Student: The site on this target, a TIGR04282 family arsenosugar biosynthesis glycosyltransferase from Cognataquiflexum, features a phenylalanine near the C-terminus, surrounded by side chains of the nanobody binder.

The target is: MRNENALIVFQKNAVLGKVKSRLAATIGEKKALEIYQSLLLHTYRQIEKLENVDISIFYSDFIEENSFGQFKPDFEEVQLGVDLGERMSNAFLSLFQKGYKRIIIIGTDCPEIRTADIKDAFQALEKKEVCIGPALDGGYYLLGMCQFYGALFQNIPWSSSEVSKRTLEILNRDQISYELMKTLRDIDTEEDLIAIFPK

The starting nanobody is: DVQLVESGGGLVQPGGSLRLSCAASGDISSFEYLGWYRQAPGKQRELVATILLAGAGLYADSVKGRFTISRDNAKNTVYLQMNSLRPEDTAVYYCNAYLADDESDDITYWGQGTLVTVSS

Predicted complex (target, then binder):
């Protein structure tokens, strides 16, 4: 029996020279790949503890045979679309068409995300139509919906600090109820990495 | 509960080398990162090196190219290879381990420290 809750994990294929390009410019491509793989492993260790949630990994380019440590996703897919908005829109729509009631998408760049944050987001979707986990850089690390709202993926400046703000503007415009989850840090630069270590 | 015990410190001449070891009482493969910090007399404690889950080593600018962090999960041990030592590397070196909790009550473990003195 399929669960009512689904988690979408959007990740890039872990290919040398193809991940964390801003980090790679300061620390080199090999180290940037190892950092990305560490972020992936963190995400997997947190989501493997979720109960009663179907987990789908959506790879950027191809399904890869990976070691997930102890983690086993329920499904593996490839992202479809010409840009991030279309890719996320297609992923949400696909899972709503399968009958899931509450769907959350996360990335893999957030070392601060915890199992409890995702549990809280699913709980928020029992009372609100959308939930958003804002990232410090102006994006979001988490977006959830209890029904498909395609407008949330249109006219969004995906590579900017305005993504979360614009998403909230659409929600207010369309009178869609939402809950803001706590703000967390995504890793994009060397400064982001330094910020997560003690002192 | 995890205990961290450093060893390998001592007196060394400038240009010399030392290898620090940090033995953990438990499985280190579960920690998000493992690291070395140091504190010189009258100074604030500073990060020296850290190693992440997938093996990436990150270093303070003052030690890049001279120090190498590594770990041996089978022995539950973290190492700091220190080459081309300078008098300014003189400090107490502390091992550190960070455990990410599933409810954001993360735990940081510290060793007691090992003294490194770089002097003629």
């Amino acid at each position: 029996m399929r669960n009512e809750n689904a988690l979408i994990v959007f990740q890039k294929n872990a290919v040398l020279g193809k991940v964390k390009s801003r980090l790679a410019a300061t620390i080199g491509e090999k180290k940037a790949l190892e950092i990305y793989q560490s972020l992936l492993l963190h995400t997997y260790r947190q989501i493997e503890k979720l109960e009663n949630v179907d987990i789908s990994i959506f790879y950027s380019d191809f399904i890869e045979e990976n070691s997930f440590g102890q983690f086993k996703p329920d499904f593996e897919e490839v992202q479809l679309g010409v840009d991030l908005g279309e890719r996320m829109s297609n992923a949400f729509l696909s899972l709503f068409q399968k009958g899931y009631k509450r769907i959350i998408i996360i990335g893999t760049d957030c070392p601060e995300i915890r199992t409890a944050d995702i549990k809280d987001a699913f709980q928020a979707l029992e009372k609100k139509e959308v939930c958003i986990g804002p990232a410090l850089d102006g994006g979001y690390y988490l977006l959830g919906m209890c029904q498909f709202y395609g407008a949330l993926f249109q006219n969004i400046p995906w590579s900017s600090s305005e993504v979360s703000k614009r998403t909230l503007e659409i929600l207010n415009r369309d009178q869609i109820s939402y809950e803001l989850m706590k703000t967390l840090r995504d890793i994009d630069t060397e400064e982001d990495l330094i910020a997560i270590f003690p002192k | 509960d995890v205990q961290l015990v450093e060893s390998g410190g001592g007196l060394v001449q400038p240009g010399g080398s030392l290898r620090l070891s940090c033995a953990a009482s438990g499985d280190i493969s579960s920690f998000e990162y493992l690291g070395w910090y140091r504190q010189a007399p009258g100074k604030q404690r500073e990060l020296v090196a850290t190693i992440l889950l997938a093996g990436a080593g990150l270093y303070a600018d003052s030690v890049k190219g001279r120090f190498t962090i590594s770990r041996d999960n089978a022995k539950n041990t973290v190492y700091l290879q220190m080459n081309s030592l300078r008098p300014e590397d003189t400090a107490v070196y502390y091992c550190n381990a960070y455990l990410a909790d599933d409810e954001s009550d993360d735990i940081t473990y510290w060793g007691q420290g090992t003294l490194v003195t770089v002097s003629s």

How do they fit together?

Tutor: All structures and binding changes here come from computer predictions, not laboratory measurements. That phenylalanine is the target's F197, and binder Y33, L47, T50, L52 and L58 gather around it. CDR1 and CDR2 lie along the target helix carrying E34, S38, H42 and R45, while CDR3 reaches target R114 and A116.

Student: What happens with E32K+D102I, in CDR1 and CDR3?

Tutor: Predicted binding is far weaker, so the start remains the working design. Binder E32 hydrogen-bonds to target H42 and forms a salt bridge with target R45, while D102 rests against target K49 and pairs its backbone with that of A116. The variant cannot be placed reliably, so its contacts are unknown, and this step alone cannot divide the blame.

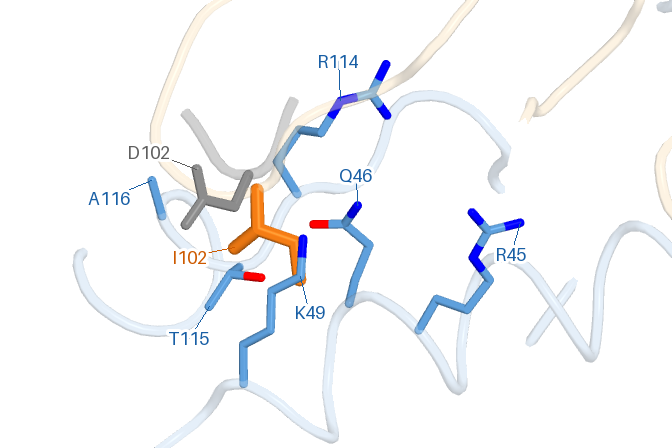
D102I overlaid on the earlier pose near target K49, R114, T115 and A116, with the old side chain gray, the new one orange and target residues blue. Throughout, dashed lines are the polar contacts of just the one model drawn; the text goes by what most predictions agree on, which may be fewer bonds.

Student: What about A54N in CDR2?

Tutor: It is predicted to destabilize the complex and is dropped. Alanine fits against target E34, Q37 and S38, with a backbone hydrogen bond to S38. Asparagine still touches S38 and bonds to the E34 backbone, but gives up the other interactions, and binder L53 loses S38. A small residue probably sits better this close to the helix.

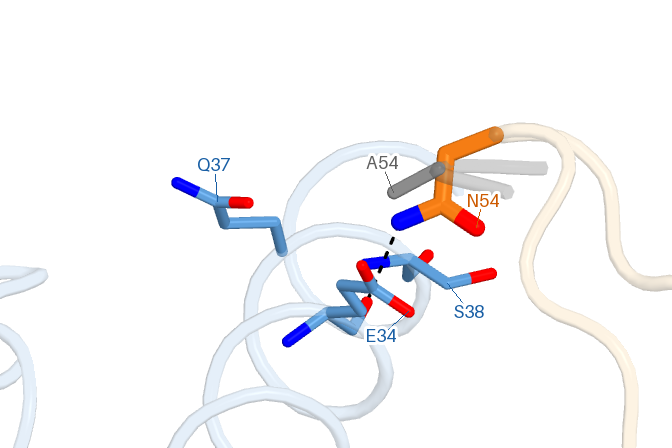
A54N beside target E34, Q37 and S38.

Student: And E32K by itself?

Tutor: Predicted binding is again far weaker, and the edit is rejected. No dependable arrangement emerges, so lysine is enough to cause trouble without D102I. The likely reason is that a positive charge replaces the acid beside target H42 and R45, turning attraction to the arginine into repulsion.

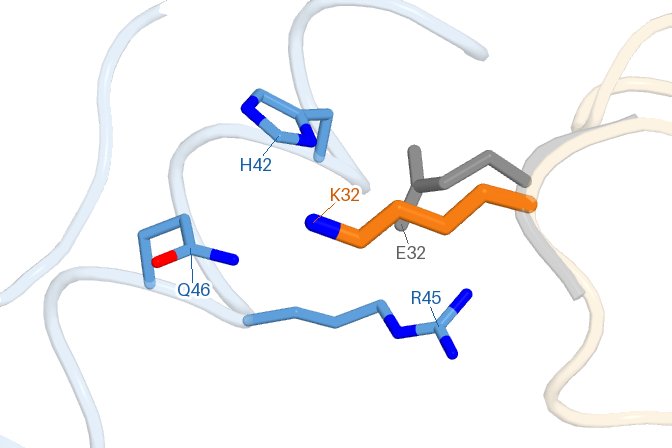
E32K overlaid on the earlier pose, with target H42, R45 and Q46.

Student: How does E32T+T108I fare?

Tutor: It is predicted to destabilize the complex greatly, so neither edit stays. Threonine only grazes target H42 and R45, without the hydrogen bond or salt bridge. In CDR3, I108 packs more closely on target P198, but D101 loses its backbone bond to target R114. Losing the acid is a plausible cause, though the edits are not separated.

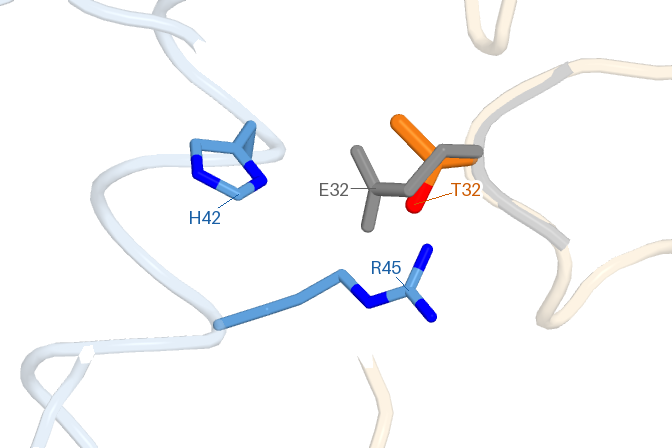
E32T with target H42 and R45.

Student: What does Y98F do in CDR3?

Tutor: Predicted binding is stronger, and Y98F enters the working design. Removing the hydroxyl costs a hydrogen bond to target R114, but the ring now lies against target P198. Binder T108 also settles onto that proline, and E103 gains a salt bridge with target K119. Aromatic rings pack well on proline, which may help outweigh the lost bond.

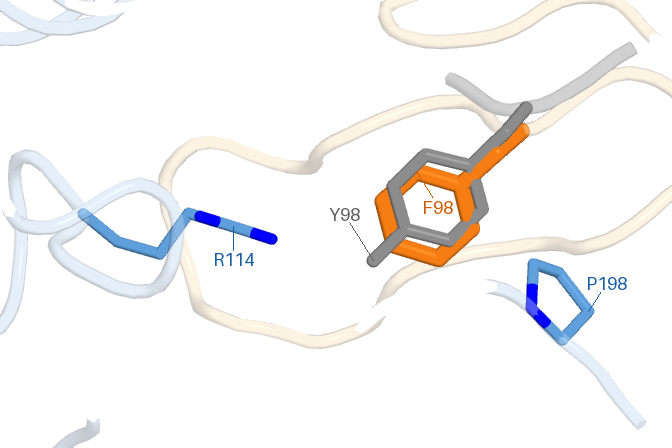
Y98F with target R114 and P198.

Student: And D101G, further along that loop?

Tutor: This edit is predicted to stabilize the complex and is carried forward. Aspartate bonds to target R114 through its backbone, and glycine keeps that bond while adding one to target Q46. Binder E103 trades its K119 salt bridge for contact with target A116. Glycine's flexibility probably lets the main chain fit more closely.

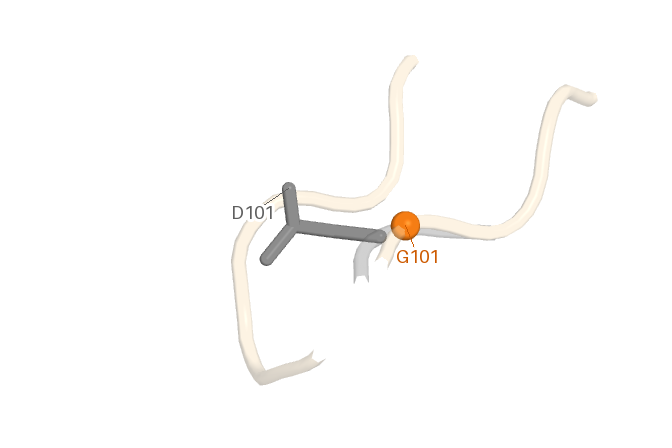
D101G in the binder, with no target residue near enough to be drawn.

Student: What about its neighbor, D102A?

Tutor: Predicted binding is weaker, so the working design keeps D102 at this step. The aspartate touches target K49 and pairs its backbone with T115 and A116. With alanine the binder shifts, leaving that residue only brushing target E112, K182, T183 and L184. Some new contacts form, but binder S30, Y37 and L52 lose interactions with target R45, P198 and F197, respectively.

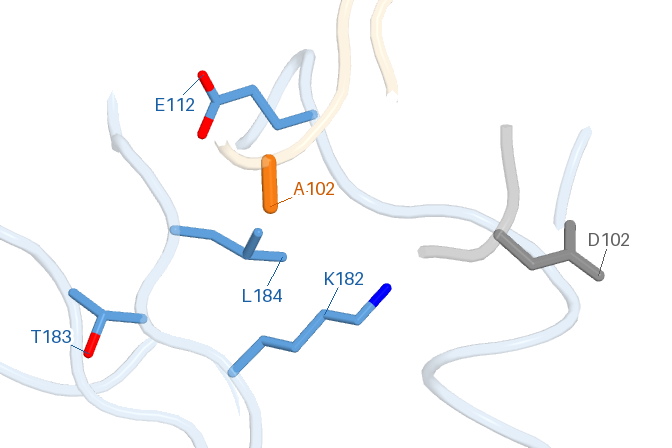
D102A with the old binder overlaid on the new pose, near target E112, K182, T183 and L184.

Student: Back in CDR2, what comes of L53N+G55P?

Tutor: A large loss of predicted binding, and both are discarded. Leucine spans target S38, L41 and R45, whereas asparagine retains only L41. Proline presses more closely on target E34 than glycine does, but binder A54 loses its contact with Q37 and its bond to S38. Either reduced hydrophobic coverage or a stiffer turn could be responsible.

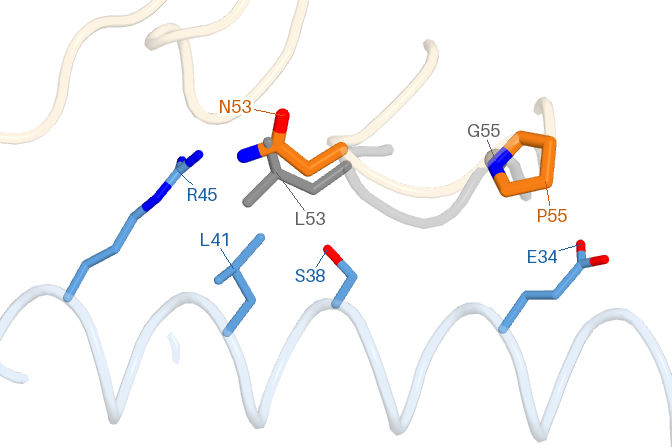
L53N+G55P with target E34, S38, L41 and R45.

Student: What about E32D+T108D?

Tutor: Predicted binding is about the same, and the working design stands. At this stage E32 contacts target H42 without bridging to R45, and D32 does both. Meanwhile D108 largely leaves target P198, and binder L52 loses S38 and F197. Gains and losses may cancel, but the result fits a preference for an acid at position 32.

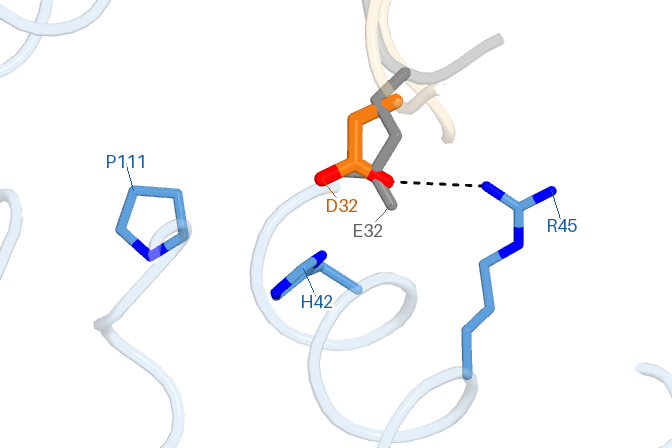
E32D with target H42, R45 and P111.

Student: How does D102A+S104G turn out?

Tutor: The pair is predicted to stabilize the complex, and both edits join the working design. A102 gives up target K49 but keeps the backbone pairing with T115 and A116. Binder N96 gains target P198, and E103 regains its salt bridge with K119. Position 104 has no lasting target contact before or after. Since D102A alone is unfavorable, glycine may help the loop accommodate it, although S104G is never tried alone.

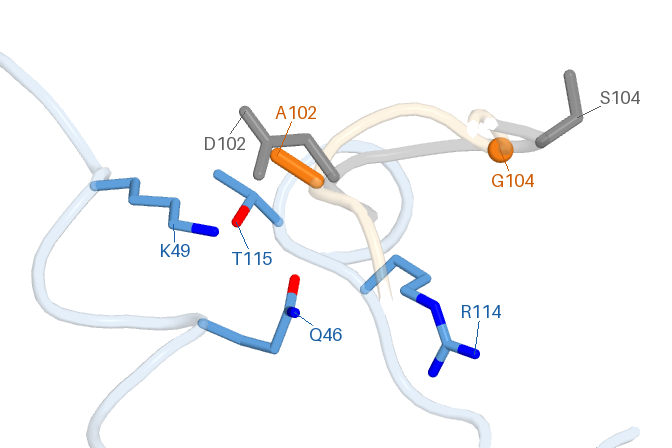
D102A+S104G with target Q46, K49, R114 and T115.

Student: What does T50Y do in CDR2?

Tutor: Predicted binding weakens, so threonine stays. Both side chains touch target F197, but with tyrosine, binder L58 loses F197, Y33 loses I196 and N96 loses P198. The larger ring seems to crowd the cluster around the target's tail.

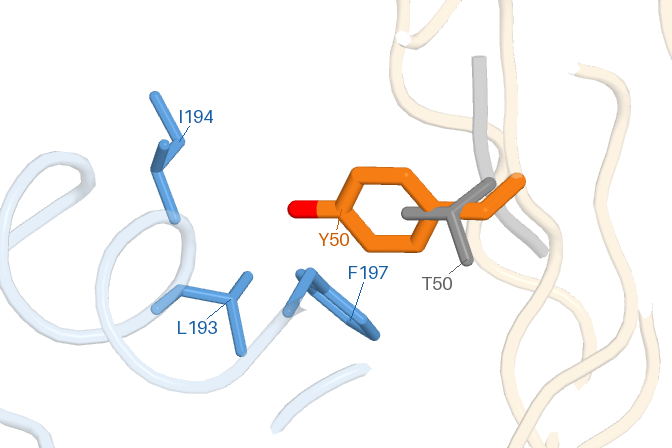
T50Y with target L193, I194 and F197.

Student: And Y33P in CDR1?

Tutor: It is predicted to destabilize the complex and is set aside. Tyrosine covers target I196 and F197, while proline reaches only F197. Binder L52 also loses F197, and L53 comes away from target S38 and R45. The tyrosine may support these neighbors, or proline may distort the backbone.

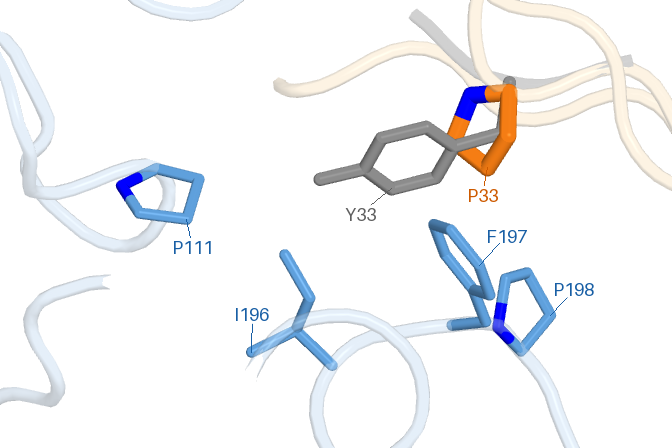
Y33P with target P111, I196, F197 and P198.

Student: What about A56R in CDR2?

Tutor: Predicted binding is much weaker, and alanine remains. Alanine rests against target E34. Arginine forms a salt bridge with that glutamate, but also brings its positive charge near target K30. Binder A54 loses E34, and framework K64 loses its salt bridge to target E190. Repulsion and bulk probably cost more than the new ion pair provides.

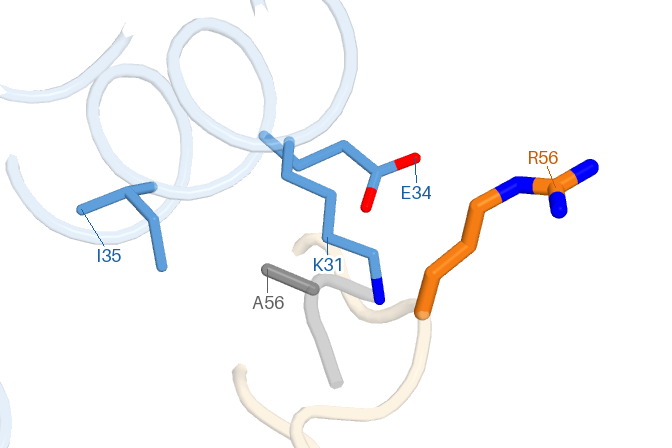
A56R with target K31, E34 and I35.

Student: What follows from S30T in CDR1?

Tutor: Essentially no change in predicted binding, so serine is retained. Either residue hydrogen-bonds to target R45 through its backbone, which an extra methyl group apparently leaves undisturbed.

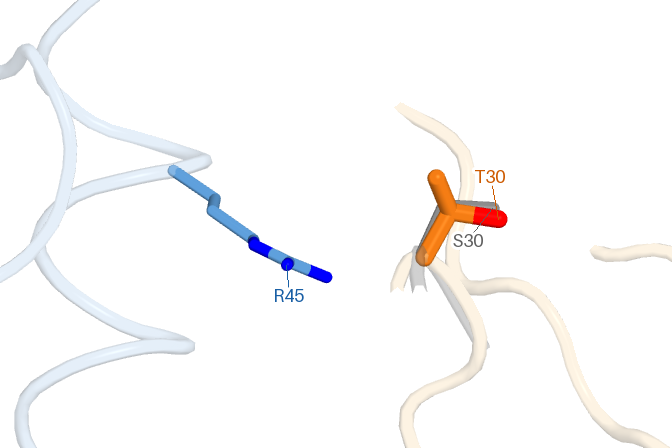
S30T beside target R45.

Student: And F98H+A102S in CDR3?

Tutor: Predicted binding holds level, and neither edit is adopted. Histidine lies on target P198 as phenylalanine does. Serine preserves the backbone pairing with target T115 and A116 and adds contact with K49, while binder N96 loses P198. Both replacements seem able to fill the existing roles, though their effects could offset each other.

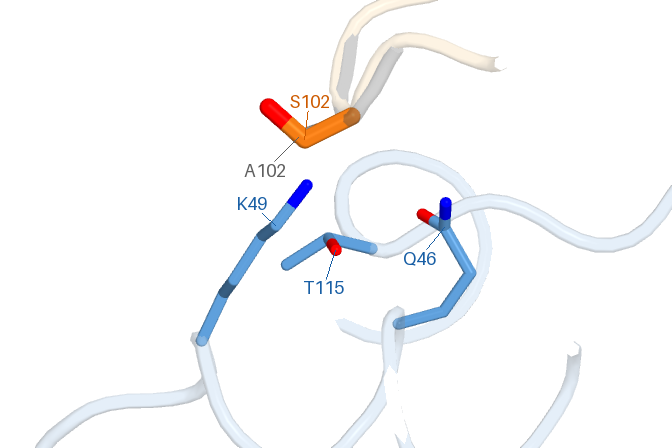
A102S with target Q46, K49 and T115.

Student: How about S30Q?

Tutor: It makes no clear difference to predicted binding, and the working design is unchanged. The backbone bond to target R45 persists, although binder N96 slips off P198. Together with S30T, this suggests that position 30 works mainly through its main chain.

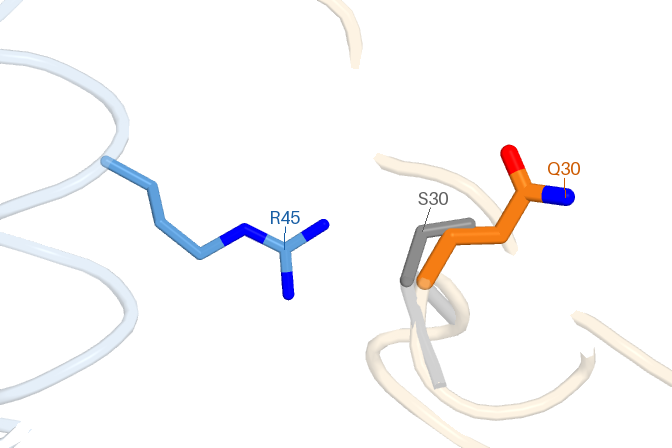
S30Q beside target R45.

Student: What happens with T50Y+A56L?

Tutor: The pair is predicted to destabilize the complex severely and is rejected. Y50 still touches target F197, and L56 extends from E34 to K31 and I35. However, binder Y33 loses I196, L52 loses I35 and A54 loses E34. The drop exceeds that of T50Y alone, suggesting that leucine, like arginine, is too bulky at position 56.

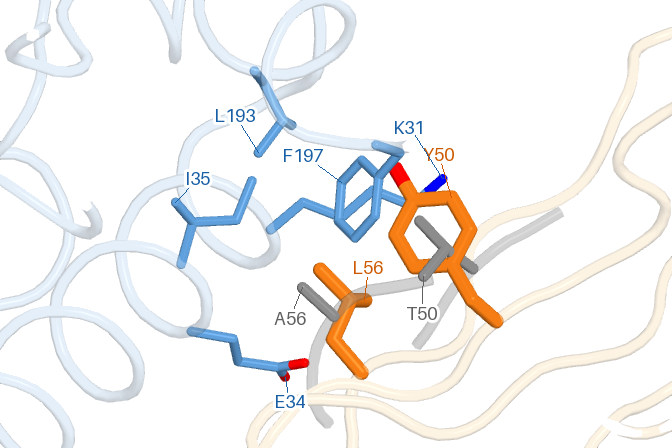
T50Y+A56L with target K31, E34, I35, L193 and F197.

Student: Which design comes out best overall?

Tutor: The one carrying Y98F+D101G+D102A+S104G, all in CDR3, whose predicted binding is far stronger than the start's and whose interface is modelled with confidence.

Its sequence is: DVQLVESGGGLVQPGGSLRLSCAASGDISSFEYLGWYRQAPGKQRELVATILLAGAGLYADSVKGRFTISRDNAKNTVYLQMNSLRPEDTAVYYCNAFLAGAEGDDITYWGQGTLVTVSS

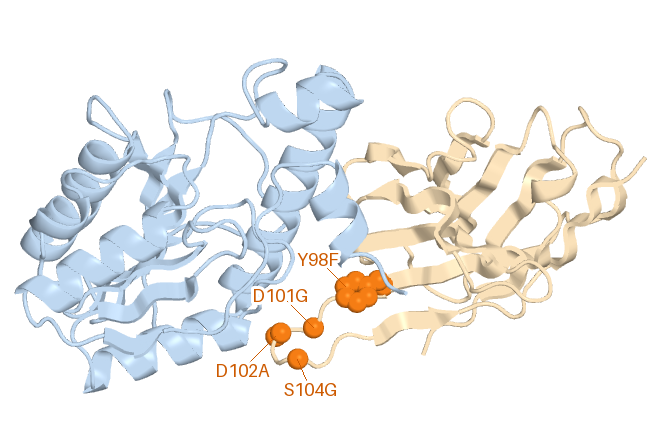
The whole final complex, with the target pale blue, the binder pale orange and side chains that differ from the start as orange spheres.

Student: So what does this target want from a binder?

Tutor: The predictions favor a snug, largely nonpolar cradle for target F197, made by binder Y33, L47, T50, L52 and L58, with Y37 and a ring at position 98 against target P198. Along the helix, they favor leucine at binder position 53, small residues at 54 and 56, and an acid at 32 facing target H42 and R45.

In CDR3, they favor glycine at 101 and a small residue at 102 accompanied by G104, with the backbone bonding to target Q46 and R114 through A116. Binder E103 and D106 pair with target K119 and R114, and K64 with target E190. Position 30 tolerates the polar replacements tried.

They argue against removing or reversing the charge at 32, putting proline at 33, or adding bulk at 50, 54 or 56, even when the larger side chain makes an attractive contact of its own.